Mutating a nanobody against tRNA pseudouridine synthase C

The target was tRNA pseudouridine synthase C from Gammaproteobacteria.

Target sequence: MLEILYQDPWLVAVNKPAGWLVHRSWLDRDEKVVVMQTVRDQIGQHVFTAHRLDRPTSGVLLMGLSSEAGRRLAQQFRAAPHP

Starting nanobody, numbered sequentially along the chain: QVQLVESGGGSVQAGGSLRLSCAASGSTSSIAEMGWFRQAPGKEREGVAALDTFDLTTYYANSVKGRFTVSLDNAKNTVYLQMNSLKPEDTALYYCAARDASYLSSDDPEKNLYWGQGTQVTVSA

The two are predicted to dock like this:
Amino acid sequence: MLEILYQDPWLVAVNKPAGWLVHRSWLDRDEKVVVMQTVRDQIGQHVFTAHRLDRPTSGVLLMGLSSEAGRRLAQQFRAAPHP
Amino acid sequence: QVQLVESGGGSVQAGGSLRLSCAASGSTSSIAEMGWFRQAPGKEREGVAALDTFDLTTYYANSVKGRFTVSLDNAKNTVYLQMNSLKPEDTALYYCAARDASYLSSDDPEKNLYWGQGTQVTVSA
């Protein structure tokens, strides 16, 4: 269970623990300590990236509750090498 | 809609090197993960390398760690696989793959991937 810090119709904010992955890779598919899947299960809907924190980093992670919301949130973050 | 075009395959003797390229075109701004799979005759397709396009974290199958390097040229939307110290067991059809960000919360990270046509790598003893 992750601590949900804020939720509205557009976004959810969680407190990401250190050591958790934000999302699973196809080469890390057995990882179960994954923020995006855990939040999806807690709130009953898919979530979309806006920014990421490295596995060892803790902190507030924002995710959109739609693809468009995720995209708009991402525009507000400084993202390293993004196309 | 994303199109993936691989190149760089070929034949090489064991111990040799090859570099594969995969150029992505189309709606590439939503791609969250890119990398490579391979399929040897009579075997299931397996993941080889992956790269997170956001923070450039790389992942490798245990069988290729230390020998293969995946990298991304953002300006060209091109992912590379540098394959060193090649072994006959690396012989396979190598596929470029890309995953859209909208599927990151899905249970199966291999669902709904974009796929290239594949490029053959043959390593002779």
């Amino acid at each position: 269970m992750l601590e949900i810090l804020y939720q509205d119709p557009w976004l959810v904010a969680v407190n990401k623990p250190a050591g958790w992955l934000v999302h699973r890779s196809w080469l890390d598919r057995d990882e179960k300590v994954v923020v995006m899947q855990t939040v999806r299960d807690q709130i009953g809907q898919h979530v979309f990236t806006a920014h990421r924190l490295d596995r060892p980093t803790s902190g507030v992670l924002l995710m959109g509750l739609s693809s468009e919301a995720g995209r708009r949130l991402a525009q507000q973050f400084r993202a390293a090498p993004h196309p | 809609q994303v199109q993936l075009v691989e190149s760089g395959g070929g034949s090489v003797q064991a111990g040799g090197s090859l570099r594969l390229s995969c150029a992505a075109s189309g709606s590439t701004s939503s791609i969250a993960e890119m990398g490579w799979f391979r399929q040897a005759p009579g075997k299931e397709r397996e993941g080889v390398a992956a790269l997170d396009t956001f923070d450039l974290t790389t992942y490798y199958a245990n069988s290729v760690k230390g020998r293969f390097t995946v990298s991304l040229d953002n300006a060209k939307n091109t992912v590379y696989l540098q394959m060193n110290s090649l072994k006959p067991e690396d012989t396979a059809l190598y596929y470029c793959a890309a995953r859209d960000a909208s599927y990151l919360s899905s249970d199966d990270p291999e669902k709904n991937l974009y796929w290239g046509q594949g490029t053959q790598v043959t390593v002779s003893a």

All structures and changes in binding described here came from computation, and none was checked by experiment.

The first candidate changed the binder's alanine 32 to isoleucine in CDR1, and modelled binding held steady. Alanine had only grazed the target's Arg52, while the larger isoleucine lay against both Arg52 and His23. Hydrogen bonds formed and broke elsewhere, possibly cancelling the benefit, and the starting design was kept.

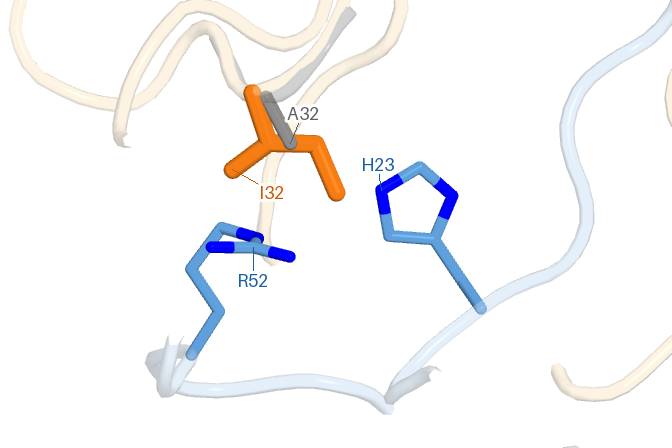
Alanine 32 to isoleucine near the target's His23 and Arg52, with the old side chain gray, the new one orange and target residues blue. The close-ups each come from a single predicted structure, whose polar contacts are dashed; the text follows the consensus of the predictions, so the two can differ.

Mutating serine 102 to tyrosine in CDR3 left predicted affinity about as it was. Tyrosine kept serine's contact with the target's Phe48, reached Ser67 and made a backbone hydrogen bond to His46. However, the binder's Leu104 and Ser105 lost their bonds to the target's Gln37. The mutation was not retained.

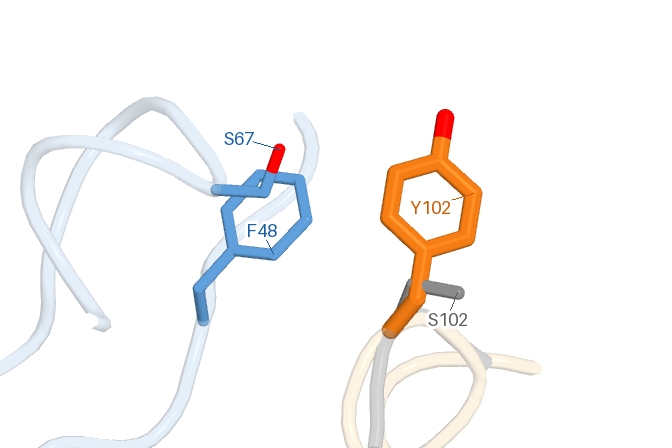
Serine 102 to tyrosine, with the target's Phe48 and Ser67.

The binder bearing leucine 56 to proline in CDR2 was predicted to bind about as well as the starting design. Neither residue touched the target consistently, so this position seemed to offer little, and leucine stayed.

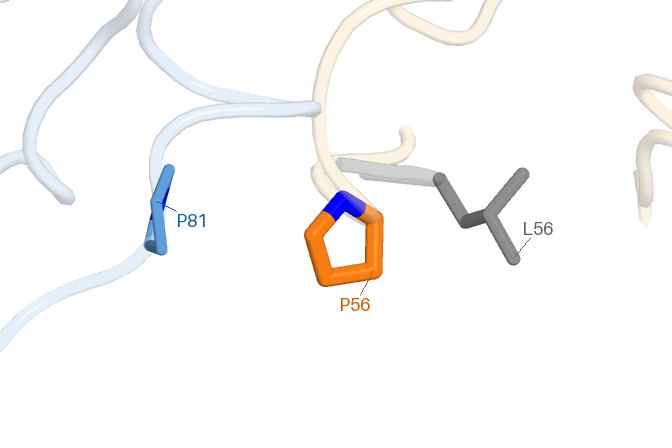
Leucine 56 to proline, with the target's Pro81.

The next candidate combined alanine 32 to isoleucine, aspartate 55 to asparagine, tyrosine 59 to methionine and tyrosine 103 to phenylalanine. It outperformed the starting design in predicted binding and became the best design so far.

Ile32 met the target's His23. The binder's Asp55 had sat near the target's Asp54, a pairing of like charges, whereas neutral asparagine hydrogen-bonded to it. Met59 kept tyrosine's contacts with the target's Leu27 and Asp28 but not Ser25. In CDR3, Tyr103 had lacked a stable contact, while Phe103 settled against the target's Met36 and Thr49. Relieved repulsion and added nonpolar contact were plausible causes, though this candidate could not separate them.

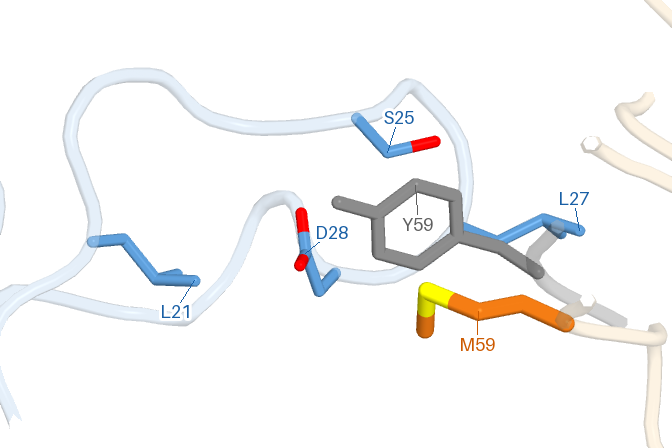
Tyrosine 59 to methionine, with the target's Leu21, Ser25, Leu27 and Asp28.

With isoleucine 32 to tyrosine, arginine 99 to phenylalanine, alanine 101 to arginine and serine 102 to aspartate, modelled binding dropped sharply, and the set was discarded. Ile32 and Arg99 had touched the target's His23, Arg99 had bonded to its Arg24 backbone, and Ala101 had made a backbone bond to its Thr49. The candidate could not be placed reliably on the target, and no single mutation could be blamed.

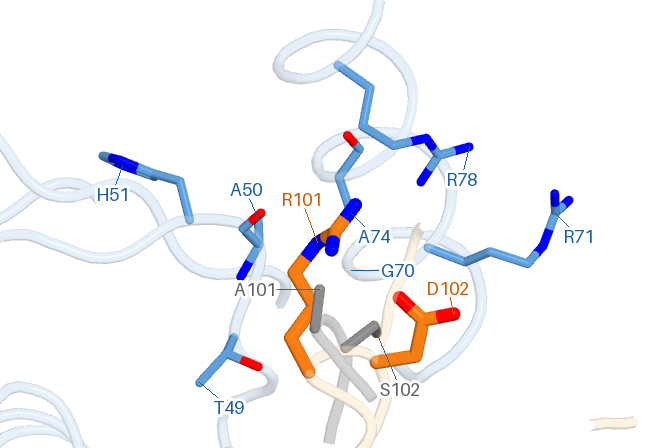
Alanine 101 to arginine and serine 102 to aspartate, overlaid on the earlier pose, with the target's Thr49, Ala50, His51, Gly70, Arg71, Ala74 and Arg78.

Changing serine 105 to aspartate in CDR3 weakened predicted affinity. Serine had nestled among the target's Met36, Arg40 and Val47, hydrogen-bonding to His46 and the Val47 backbone. The new binding arrangement was uncertain, but a larger, charged group probably suited this snug site poorly. Serine was kept.

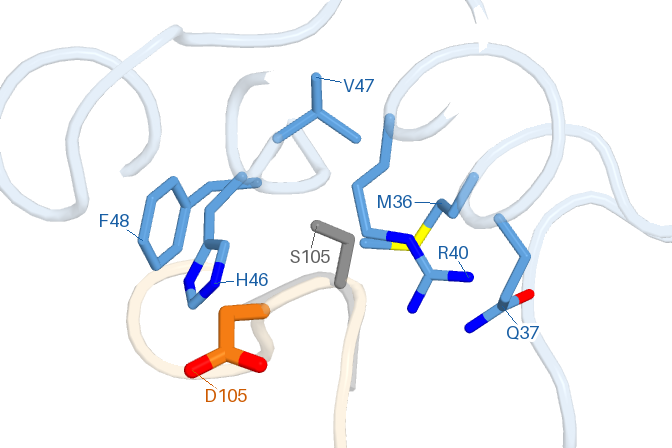
Serine 105 to aspartate, with the target's Met36, Gln37, Arg40, His46, Val47 and Phe48.

The candidate carrying methionine 59 to arginine was expected to bind about as well as the best design so far. Arginine preserved the contact with the target's Leu27 and formed a salt bridge with Asp28. The cost of drawing charges out of water may have offset their attraction. Methionine remained.

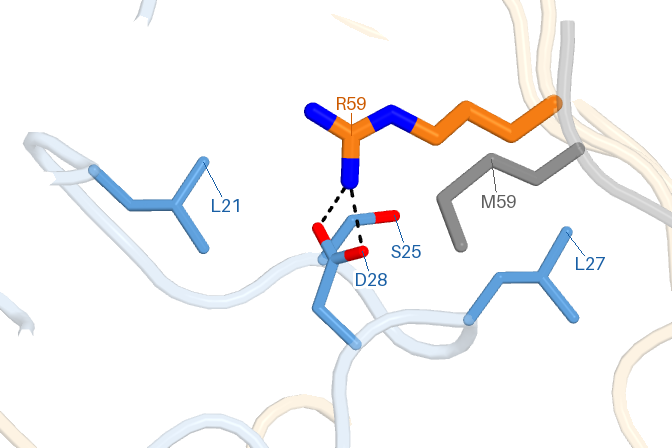
Methionine 59 to arginine, with the target's Leu21, Ser25, Leu27 and Asp28.

Mutating proline 109 to tyrosine in CDR3 left the best design so far a much better predicted binder than the candidate. Proline had rested against the target's Arg24, Ser25, Trp26 and Arg29, while tyrosine yielded no dependable model of the complex. Proline's compact ring likely both fitted this surface and shaped the binder's loop, and it was kept.

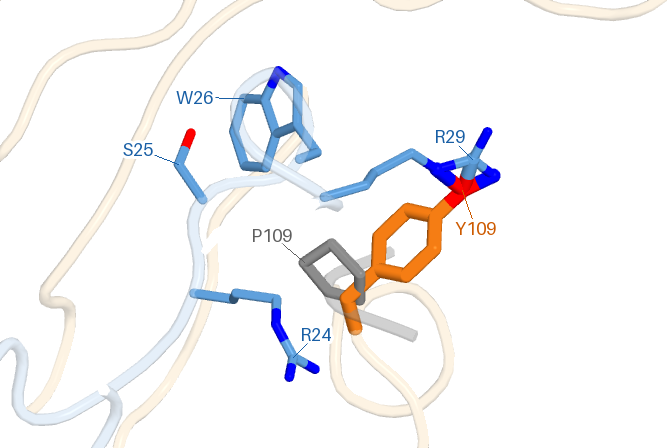
Proline 109 to tyrosine, with the target's Arg24, Ser25, Trp26 and Arg29.

When leucine 104 was changed to glutamate in CDR3, modelled binding rose. Glutamate maintained leucine's contacts with the target's His46 and Phe48 and added a hydrogen bond to His46. Its carbon stem apparently stood in for leucine while its carboxylate gave the histidine a polar partner. This became the best design so far.

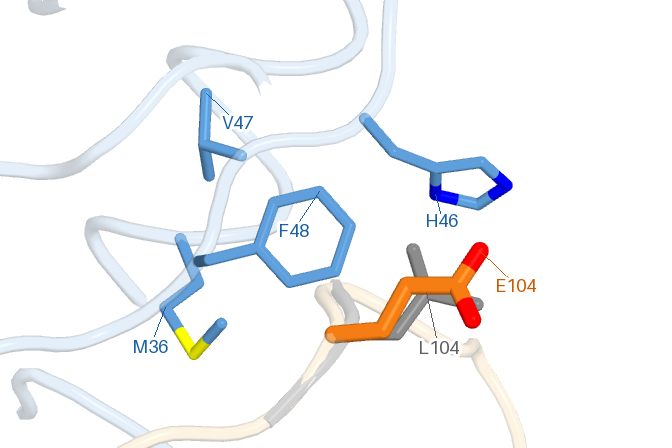
Leucine 104 to glutamate, with the target's Met36, His46, Val47 and Phe48.

Returning phenylalanine 103 to tyrosine greatly weakened predicted affinity. Tyrosine still touched the target's Met36 and Thr49 but lost phenylalanine's contact with His23 and its backbone bonds to Thr49. The binder's Glu104 also lost its bond to the target's His46. The extra hydroxyl seemed to disturb the seating of the loop, suggesting that Phe103 had mattered in the earlier combination. Phenylalanine stayed.

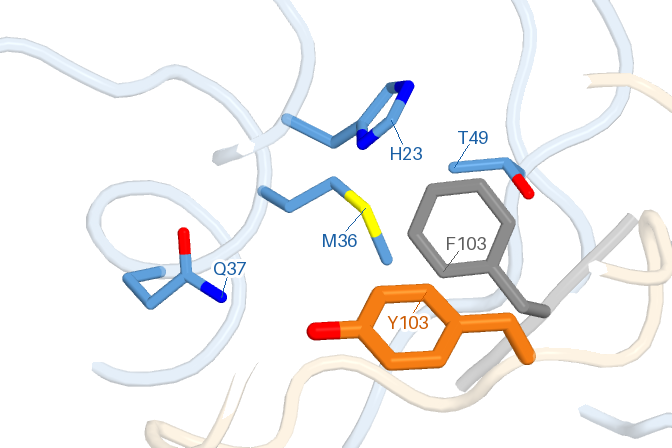
Phenylalanine 103 to tyrosine, with the target's His23, Met36, Gln37 and Thr49.

A binder bearing serine 102 to tyrosine, phenylalanine 103 to tyrosine, serine 105 to arginine and serine 106 to threonine was predicted to bind far worse than the best design so far and was dropped. The original CDR3 residues had hydrogen-bonded to the target's Gln37, Arg40, His46, Val47, Thr49 and Gly70. No trustworthy pose emerged for their replacements. Tyr103 had been costly alone, and Arg105 may have crowded serine's site.

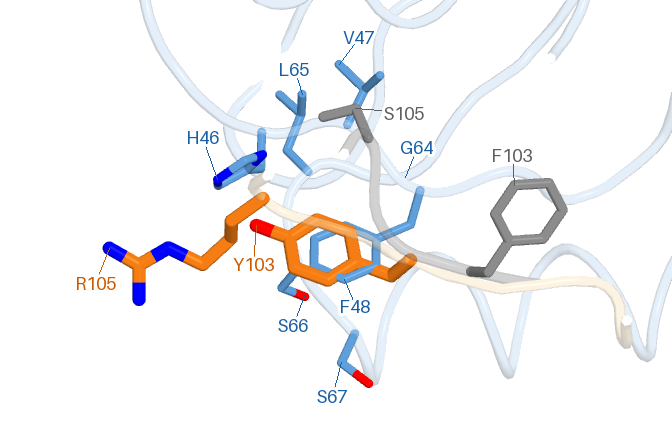
Serine 105 to arginine and phenylalanine 103 to tyrosine, overlaid on the earlier pose, with the target's His46, Val47, Phe48, Gly64, Leu65, Ser66 and Ser67.

With serine 102 to glycine, the best design so far remained the better predicted binder, so serine was retained. Its hydroxyl had bonded to the backbone of the target's Thr49 and Gly70, while glycine used its own backbone to bond to Thr49 and Ser67. In this setting, those bonds and new contacts elsewhere apparently did not make up for the hydroxyl.

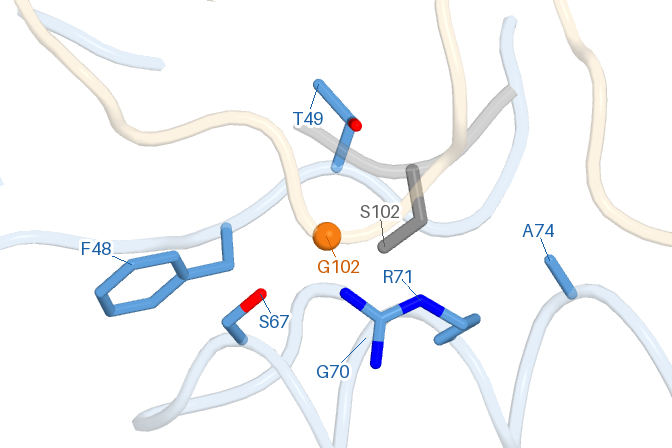
Serine 102 to glycine, with the target's Phe48, Thr49, Ser67, Gly70, Arg71 and Ala74.

After alanine 101 was mutated to leucine in CDR3, modelled binding held steady. Leucine kept the backbone bond to the target's Thr49 and extended to Ala50, His51 and Ala74. There was evidently room for it, but the added contact brought no clear gain, and the mutation was set aside.

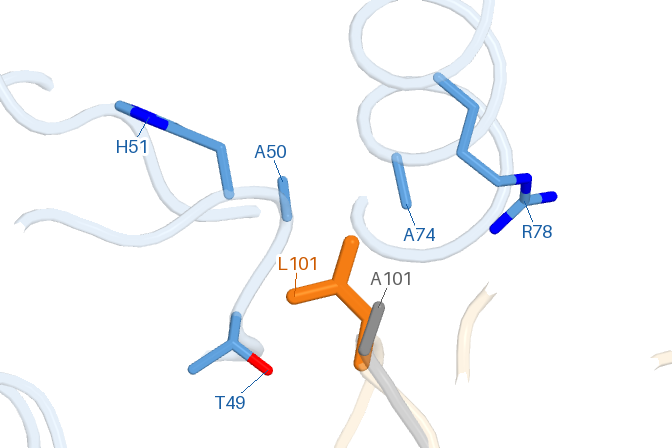
Alanine 101 to leucine, with the target's Thr49, Ala50, His51, Ala74 and Arg78.

Changing arginine 99 to glutamate in CDR3 severely weakened predicted affinity and left the pose uncertain. Arginine had lain against the target's His23 and hydrogen-bonded to the Arg24 backbone. Glutamate, like the phenylalanine tried earlier, could not donate such a side-chain bond, which may explain the loss. Arginine stayed.

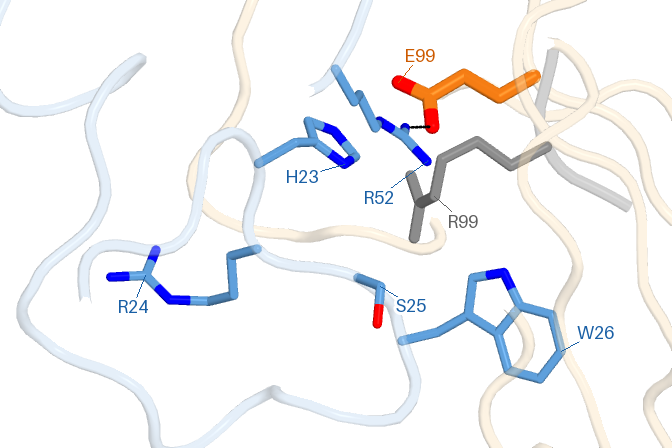
Arginine 99 to glutamate, with the target's His23, Arg24, Ser25, Trp26 and Arg52.

The candidate with serine 29 to phenylalanine in CDR1, aspartate 52 to threonine in CDR2 and glutamate 104 to valine was expected to bind much worse than the best design so far. Ser29 had skimmed the target's Arg78, whereas Phe29 met Gln75. Thr52 touched the target's Arg52 but lacked aspartate's salt bridge, and Val104 kept the target's Phe48 but lost His46. The missing polar contacts were plausible causes, though neither was isolated. The set was rejected.

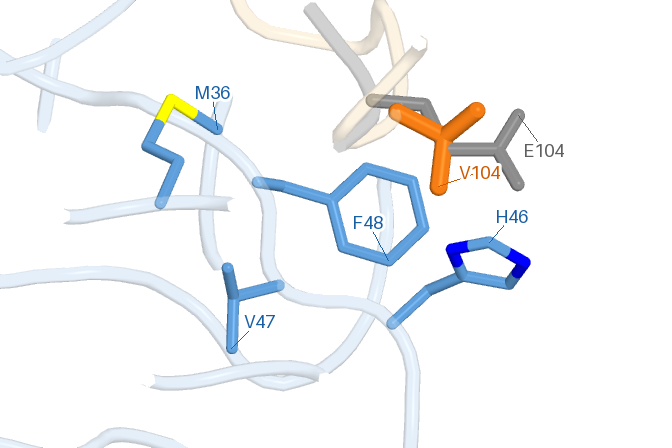
Glutamate 104 to valine, with the target's Met36, His46, Val47 and Phe48.

Combining phenylalanine 54 to aspartate in CDR2, alanine 101 to leucine and serine 102 to glycine produced a candidate predicted to far outperform the best design so far, and it was adopted. Phe54 had only brushed the target's Arg52, but aspartate formed a salt bridge with it. Leu101 gave up alanine's bond to the target's Thr49 and leaned on Ala50 and Ala74. Gly102 replaced serine's hydroxyl bonds with backbone bonds to Thr49, and Glu104 lost touch with the target's His46.

Alone, Leu101 had been neutral and Gly102 unfavorable. The gain might therefore have come from the salt bridge or from cooperation among the mutations, since aspartate 54 was never tried separately.

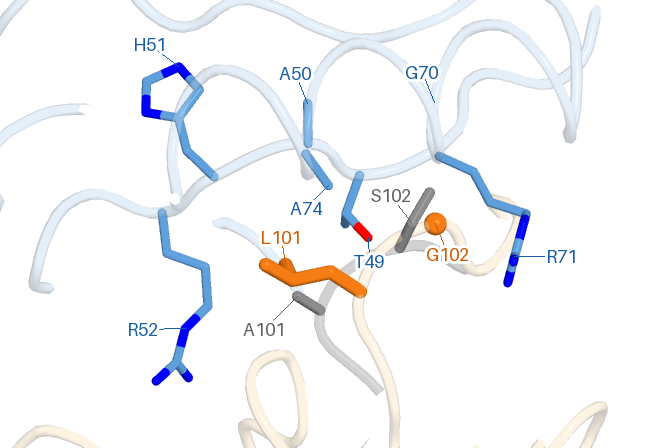
Alanine 101 to leucine and serine 102 to glycine, with the target's Thr49, Ala50, His51, Arg52, Gly70, Arg71 and Ala74.

This candidate was the best overall, with a confidently modelled interface and far better predicted binding than the start. It carried the new residues Ile32, Asp54, Asn55, Met59, Leu101, Gly102, Phe103 and Glu104.

Final sequence: QVQLVESGGGSVQAGGSLRLSCAASGSTSSIIEMGWFRQAPGKEREGVAALDTDNLTTMYANSVKGRFTVSLDNAKNTVYLQMNSLKPEDTALYYCAARDLGFESSDDPEKNLYWGQGTQVTVSA

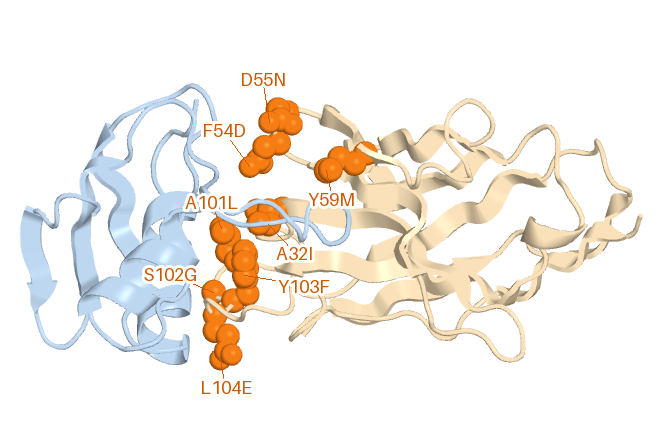
The final complex, with the target pale blue, the binder pale orange and side chains that differ from the start as orange spheres.

The predictions favored a CDR3 hydrogen-bonded along the backbone of the target's Val47 and Thr49. On the binder, they preferred phenylalanine at 103 against the target's His23 and Met36, small polar serine at 105, and glutamate over leucine at 104 beside the target's Phe48. They also favored keeping Arg99 and the compact Pro109, which joined the binder's Phe37, Ala50 and Leu113 around the target's Trp26. Acidic binder residues at 52 and 54 paired with the target's Arg52, and those at 107 and 110 with its Arg40 and Arg29.

Binder positions 56 and 59 tolerated the changes tried, while glycine at 102 was favored only together with Asp54 and Leu101. The predictions argued against tyrosine at 103 or 109, a larger charged residue at 105 and charge reversal at 99.